The starting design is a nanobody directed at the regulator of nucleoside diphosphate kinase from Planctomycetia.

Target: MTSQIVAVTRVDLQRLQTLLQSEFAVALGGGRSHLTELDNALSRASVVESEEMVPDVVTMNSTVELLDLDRNDAETYTLVYPDEACIAEGKLSILSPLGAAVFGRRVGQSVSLHLLHCKTNKRVTRIYFQPERAGAFQL

Starting binder: EVQLVESGGGLVQPGRSLTLSCAASGFTVSSAIMGWYRQAPGKQRELVAAIGGGISNPADSVKGRFTISRDNAKNSIYLQMNSLRPEDTALYYCAALSLTKGGPLYWGQGTQVTVSS

Backbone model:
């Protein structure tokens, strides 16, 4: 399975569903297929309260390290909603192909993407900040 | 109360330019995903440009001619429309999605743009 979400908080699910049902998602995400996969994965995910989220799952506003398995380079991103997106600051939109693919993954899991006719392989190696682990439940 | 108020519409000749404005109240435009829609007579409403965070995209139909922008100090967004064509004639709506307000899509009243000789 290439798109799988271990668990999603009720707050994140609600916001993501509202966003994905809007016409803004395709306009700001630059594509439809990866957003359809995210929507399907959300429909299958276990819904938890923010206080119940396990600390090694990528949630919205998590800061994560991704290892590029082909280049052996580490990258750090904060996964954000589109209104905060800024790649120069490492703020990766949930609507991007990479953002959509890493959401809901656990540390140790890998994702494969096709970007610009290239297959890209990344692994979630570390979560530096997860709002739920930090008690920042309003995020 | 969320309000979106469009202005700047009017009658213009083909090939000319026009700037639409949308003033927002009840929320901060920097914390929202926003866009411009248009609806021509007999047609369905269509999104023509969207902005969120550091990303803005015009729709393919107006790419190269329309630019969306945001001014956080004035809590407003704009649509710069260049090289206007008769087929751009429509009622233009400002719309906003605020995820932090749990939000429905909010709409302005619209401003009419008419492009004709």
């Amino acid at each position: 399975m290439t798109s799988q979400i271990v668990a999603v908080t009720r707050v994140d699910l609600q916001r993501l569903q509202t966003l994905l049902q809007s016409e803004f998602a395709v306009a700001l995400g630059g594509g439809r297929s990866h957003l359809t996969e995210l929507d399907n994965a959300l429909s299958r995910a276990s819904v938890v309260e923010s206080e119940e989220m396990v600390p090694d799952v990528v949630t919205m506003n998590s800061t994560v390290e991704l290892l590029d398995l082909d280049r052996n380079d580490a990258e750090t991103y904060t996964l954000v909603y589109p209104d905060e997106a800024c790649i120069a600051e490492g703020k990766l939109s949930i609507l991007s192909p990479l953002g959509a693919a890493v959401f809901g993954r656990r540390v140790g899991q890998s994702v494969s993407l096709h970007l610009l006719h290239c297959k890209t392989n990344k692994r979630v190696t570390r979560i530096y900040f997860q709002p739920e682990r930090a008690g920042a439940f309003q995020l | 109360e969320v309000q979106l108020v469009e202005s700047g519409g009017g009658l213009v000749q083909p090939g000319r330019s026009l700037t639409l404005s949308c003033a927002a109240s009840g929320f901060t435009v920097s914390s929202a995903i926003m866009g411009w829609y248009r609806q021509a007579p007999g047609k369905q409403r269509e999104l023509v440009a969207a902005i969120g965070g550091g990303i803005s995209n015009p729709a393919d139909s107006v790419k190269g001619r329309f630019t969306i922008s945001r001014d956080n100090a004035k809590n407003s967004i704009y649509l710069q429309m260049n090289s206007l064509r008769p087929e751009d004639t429509a009622l233009y709506y400002c719309a906003a999605l605020s995820l932090t307000k749990g939000g429905p899509l909010y709409w302005g009243q619209g401003t009419q743009v008419t492009v004709s000789s």

All structures and effects on binding here come from computation, not experiment. Numbering is sequential along each chain rather than by an antibody scheme, and residues are the binder's unless marked as the target's.

Target F24 is surrounded by I33, Y37, L47, A50, L97 and L105, with Y37 also hydrogen-bonding to target E23. In CDR2, G53 forms backbone-to-backbone hydrogen bonds with target P82 and D83, as G54 does with target A85. In CDR3, L99 rests against target R15, T18, L19 and Y81. Each design modifies the incumbent, the best design so far.

## Design 1

Do I33->A, G52->Y, G54->A and L99->M leave binding better or worse than the start's?

Far worse, by prediction. No reliable pose emerges, so the new contacts are unknown. Alanine may sacrifice I33's packing against target F24 and P82, or tyrosine may crowd CDR2, but neither effect is isolated.

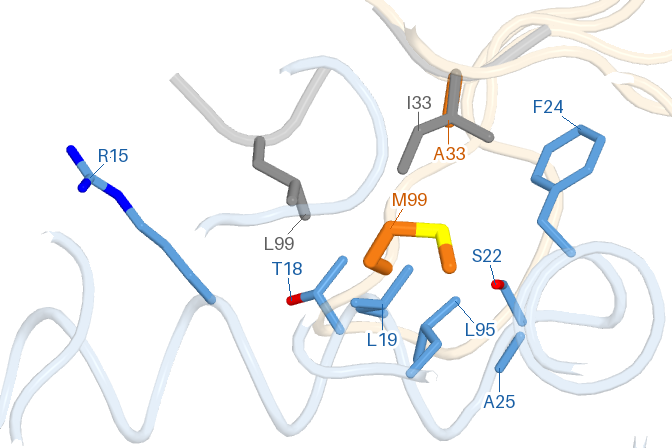
L99->M and I33->A are overlaid on the earlier pose near target L19 and F24, with old side chains gray, new ones orange and target residues blue. Each close-up shows one of several predicted models, with close polar atoms joined by dashes; the description keeps to bonds found in a majority of the models.

## Design 2

If I55->H is introduced, is binding predicted to drop?

Yes, sharply. Isoleucine packs against target L28, whereas the more polar histidine only grazes it, and G54 loses its backbone bond to target A85. The hydrophobic contact may be steadying this glycine-rich loop.

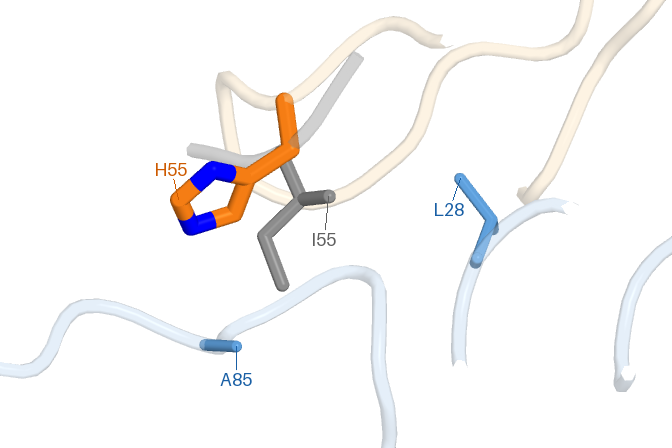
I55->H is shown beside target L28 and A85.

## Design 3

How do P58->Y, T100->R, G103->A and L105->Q affect binding strength?

Predicted strength falls steeply, and the pose becomes uncertain. Of the replaced residues, only L105 makes substantial contact, against target F24. Polar glutamine may suit that ring poorly, though the other substitutions could contribute.

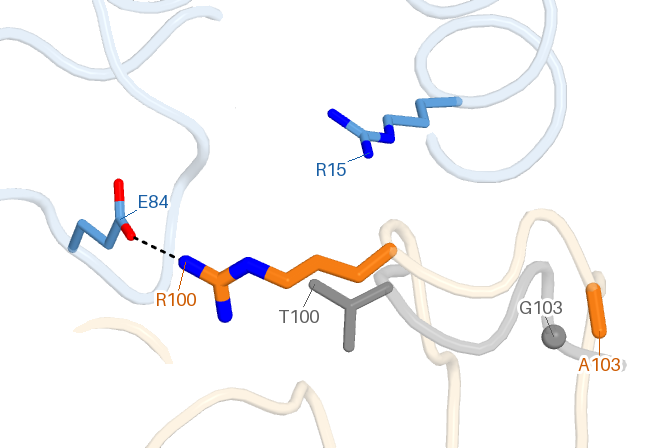
T100->R and G103->A appear with target R15 and E84.

## Design 4

Is binding better or worse with G52->Y, G54->E, T100->G and G103->V?

It is computed to be much worse, with no dependable pose. G52 sits close to target L28, P82 and D83, so a tyrosine ring may lack room, as suspected in design 1.

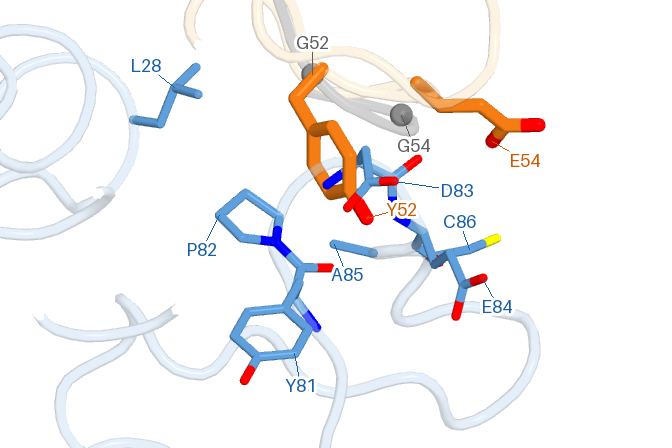
G52->Y and G54->E are overlaid on the earlier pose near target L28 and Y81 through C86.

## Design 5

Suppose A32->V, I55->K, N57->P and L99->I are made. Is binding expected to weaken?

Yes, greatly, and the binder cannot be placed with confidence. Proline cannot donate the hydrogen bond that N57 makes to the backbone of target A27, and lysine brings charge where I55 meets target L28. Either might contribute.

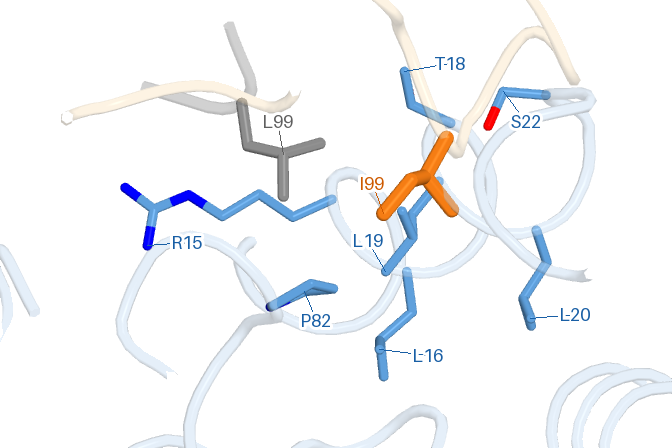
L99->I is overlaid on the earlier pose beside target R15, T18 and L19.

## Design 6

What do S31->R, G52->D, G53->D and I55->V do to binding strength?

Modelled strength decreases sharply, with no settled pose. The aspartates replace glycines near target D83, so charge repulsion or distortion of G53's backbone bonds is a plausible cause.

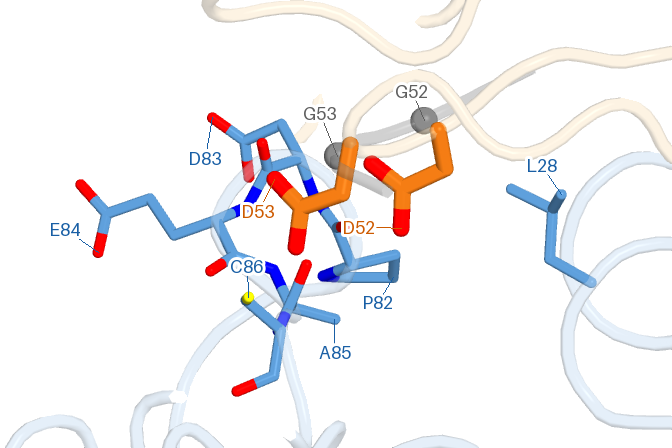
G53->D and G52->D are overlaid on the earlier pose near target P82, D83 and E84.

## Design 7

Does G54->D leave binding better or worse?

Far better, by prediction, and this design becomes the incumbent. Aspartate keeps the backbone bond to target A85, packs against target A85 and C86, and adds a hydrogen bond to the backbone of target I87. Its short carboxylate side chain, a good acceptor for backbone NH groups, probably anchors the loop.

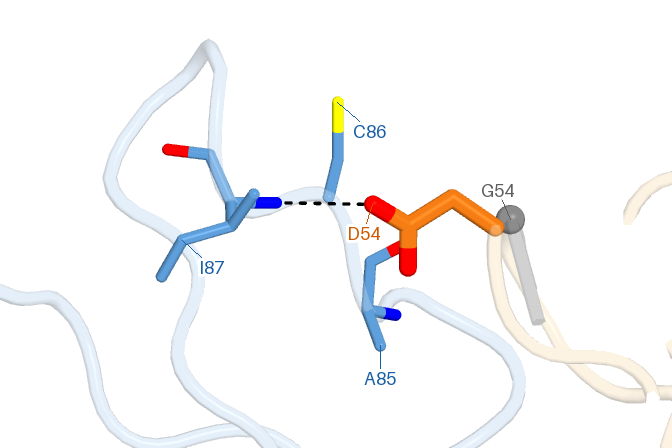
G54->D is shown with target A85, C86 and I87.

## Design 8

With S56->T added, is binding predicted to drop?

No, it is predicted to stay about level, and the incumbent keeps S56. Neither side chain touches the target steadily. Nearby, N57 gains packing against target A27 while D54 loses packing against target A85.

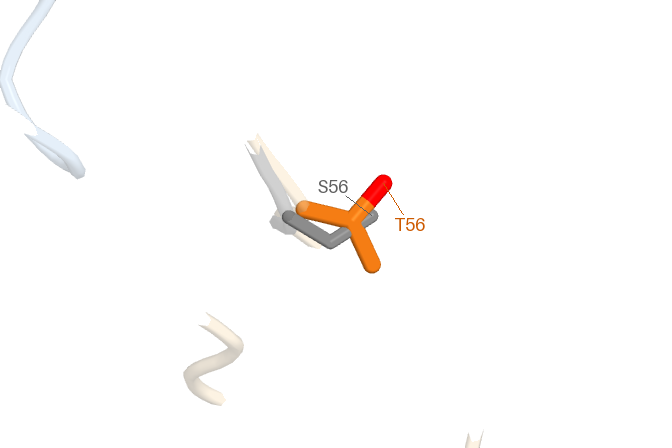
S56->T is shown with no target residue near enough to draw.

## Design 9

What is the impact of I55->H, P58->Y, T100->K and G103->P?

Predicted binding strength increases, and all four carry forward. K100 packs against target R15, which threonine only brushes, although this brings like charges together. Y58 and P103 make no lasting contact, H55 only grazes target L28, and L105 loses its packing against target F24, so the contacts explain the gain poorly. Histidine, costly in design 2, may be tolerated because D54 now secures the loop.

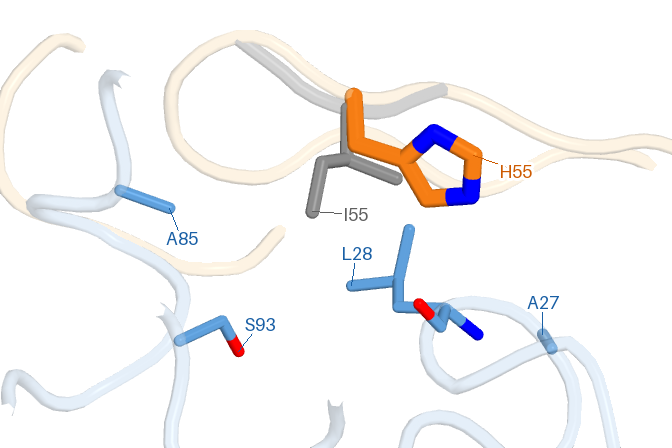
I55->H appears with target A27, L28 and A85.

## Design 10

With S31->N, N57->F, S98->R and P104->A, does the binder hold the target more or less tightly than the incumbent does?

More tightly, as modelled, giving a new incumbent. F57 trades a hydrogen bond to target A27 for packing against it, while the other three have little or no contact. Elsewhere, K100 gains a salt bridge with target E84, Y37 packs against target F24, and P103 against target R15. The benefit may be partly indirect, and no single substitution can claim it.

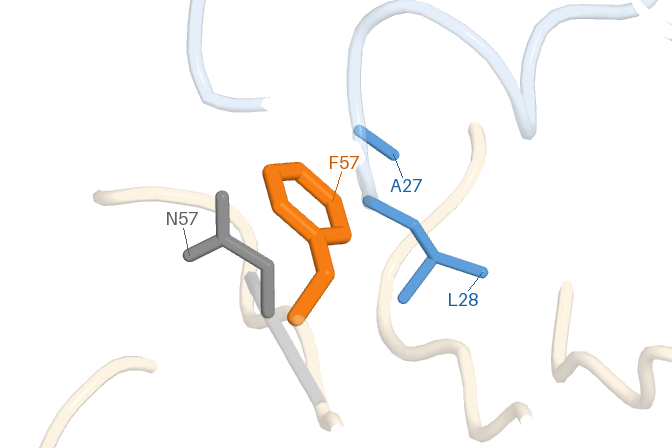
N57->F is shown beside target A27 and L28.

## Design 11

Assume I33->V is introduced. Is binding expected to fall?

No, it is expected to be about equal, and I33 stays. Valine preserves the packing against target F24, P82 and D83 and adds target L28, suggesting that either branched hydrophobic residue fits.

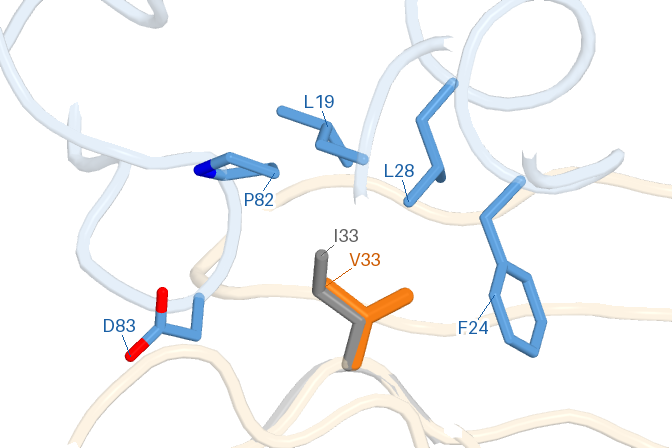
I33->V appears among target F24, L28, P82 and D83.

## Design 12

How does binding strength respond to N31->R, G35->E, G53->Q and A95->M?

Computed strength drops steeply, and no trustworthy pose remains. G35 and A95 lie at the edge of target F24, where bulk or buried charge may be disruptive. Glutamine could also disturb G53's backbone bonds.

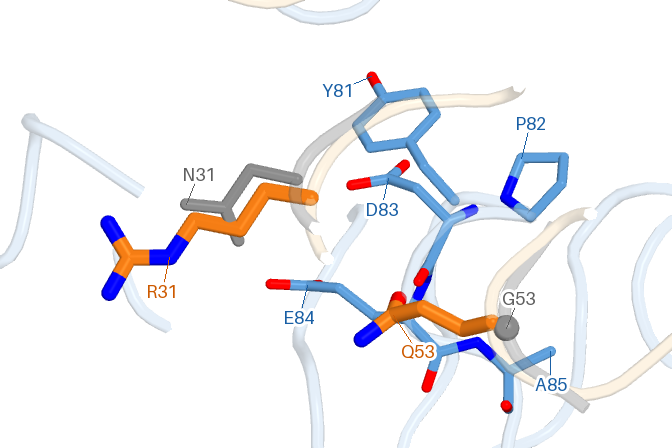
G53->Q and N31->R are overlaid on the earlier pose near target Y81 through A85.

## Design 13

Is binding better or worse after D54->G?

Worse, by prediction, so D54 stays. Glycine merely brushes target A85, losing the hydrogen bonds to target A85 and I87 and the packing against target C86. G53 also loses its bond to target D83, supporting the idea that aspartate steadies the neighboring backbone.

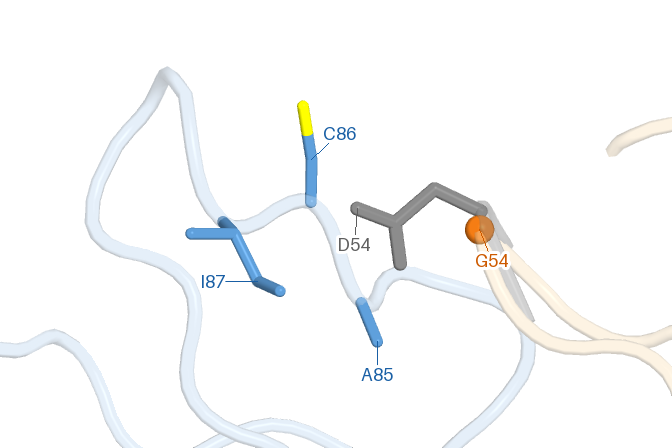
D54->G is shown with target A85, C86 and I87.

## Design 14

Given A32->S, G35->Y, D54->S and S56->A, is binding predicted to drop?

Yes, by a wide margin, and the pose is unresolved. Serine may be too short to reproduce D54's bond to target I87, while tyrosine at 35 may crowd target F24.

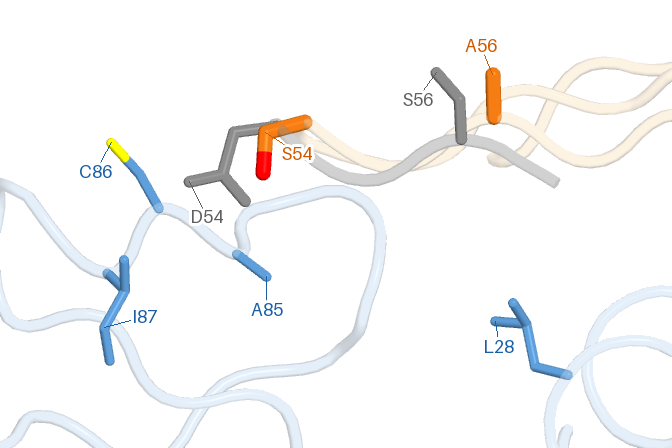
D54->S and S56->A appear with target L28, A85, C86 and I87.

## Design 15

What effect do A32->R, H55->I, L97->W and K100->D have on binding strength?

Predicted strength decreases greatly. D100 loses the salt bridge with target E84, and position 55 shifts its packing from target I87 to target L28. R32, like alanine, only skims target D83. W97 keeps leucine's contacts and adds target Y81, but hydrogen bonds from G53 to target D83 and from L99 to target R15 disappear. Extra packing apparently cannot offset the lost polar contacts.

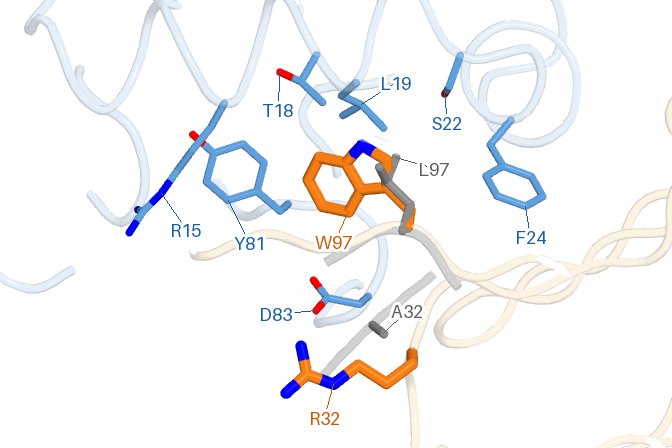
L97->W and A32->R are shown with target L19, F24, Y81 and D83.

## Design 16

Do S30->K, D54->E, S56->D and L99->K leave binding better or worse?

Far worse, as computed, with no reliable pose. Glutamate may be too long for D54's niche, and lysine would put positive charge where L99 packs against target R15, L19 and Y81.

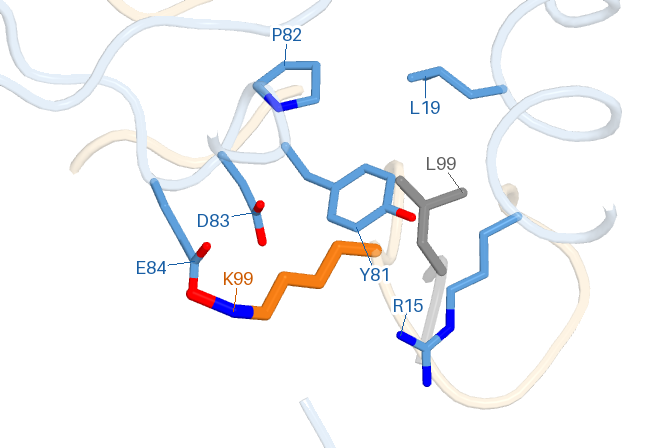
L99->K appears beside target R15, L19 and Y81.

## What the target wants

Design 10 is the best overall, with a confidently modelled interface and far better predicted binding than the start. It carries S31->N, G54->D, I55->H, N57->F, P58->Y, S98->R, T100->K, G103->P and P104->A.

Final binder: EVQLVESGGGLVQPGRSLTLSCAASGFTVSNAIMGWYRQAPGKQRELVAAIGGDHSFYADSVKGRFTISRDNAKNSIYLQMNSLRPEDTALYYCAALRLKKGPALYWGQGTQVTVSS

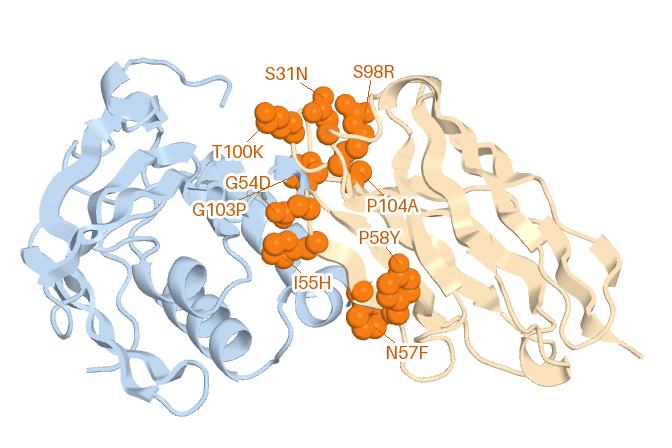
The final complex shows the target in pale blue and the binder in pale orange, with substituted side chains as orange spheres.

The predictions favor a hydrophobic cradle for target F24: isoleucine or valine at 33, with Y37, L47, A50 and L97, and L99 covering target L19 and Y81 nearby. In CDR2 they favor backbone pairing through G53 and, most clearly, aspartate at 54, whose benefit is isolated in both directions. Phenylalanine at 57 against target A27 and lysine at 100 opposite target E84 also look useful, though only on evidence from combined substitutions.

The predictions disfavor histidine at 55 in the original glycine-rich loop. Less certainly, because the substitutions come in groups, they argue against bulk or charge at G35, G52 and G53, polar replacements for L99 or L105, and an acidic residue at 100.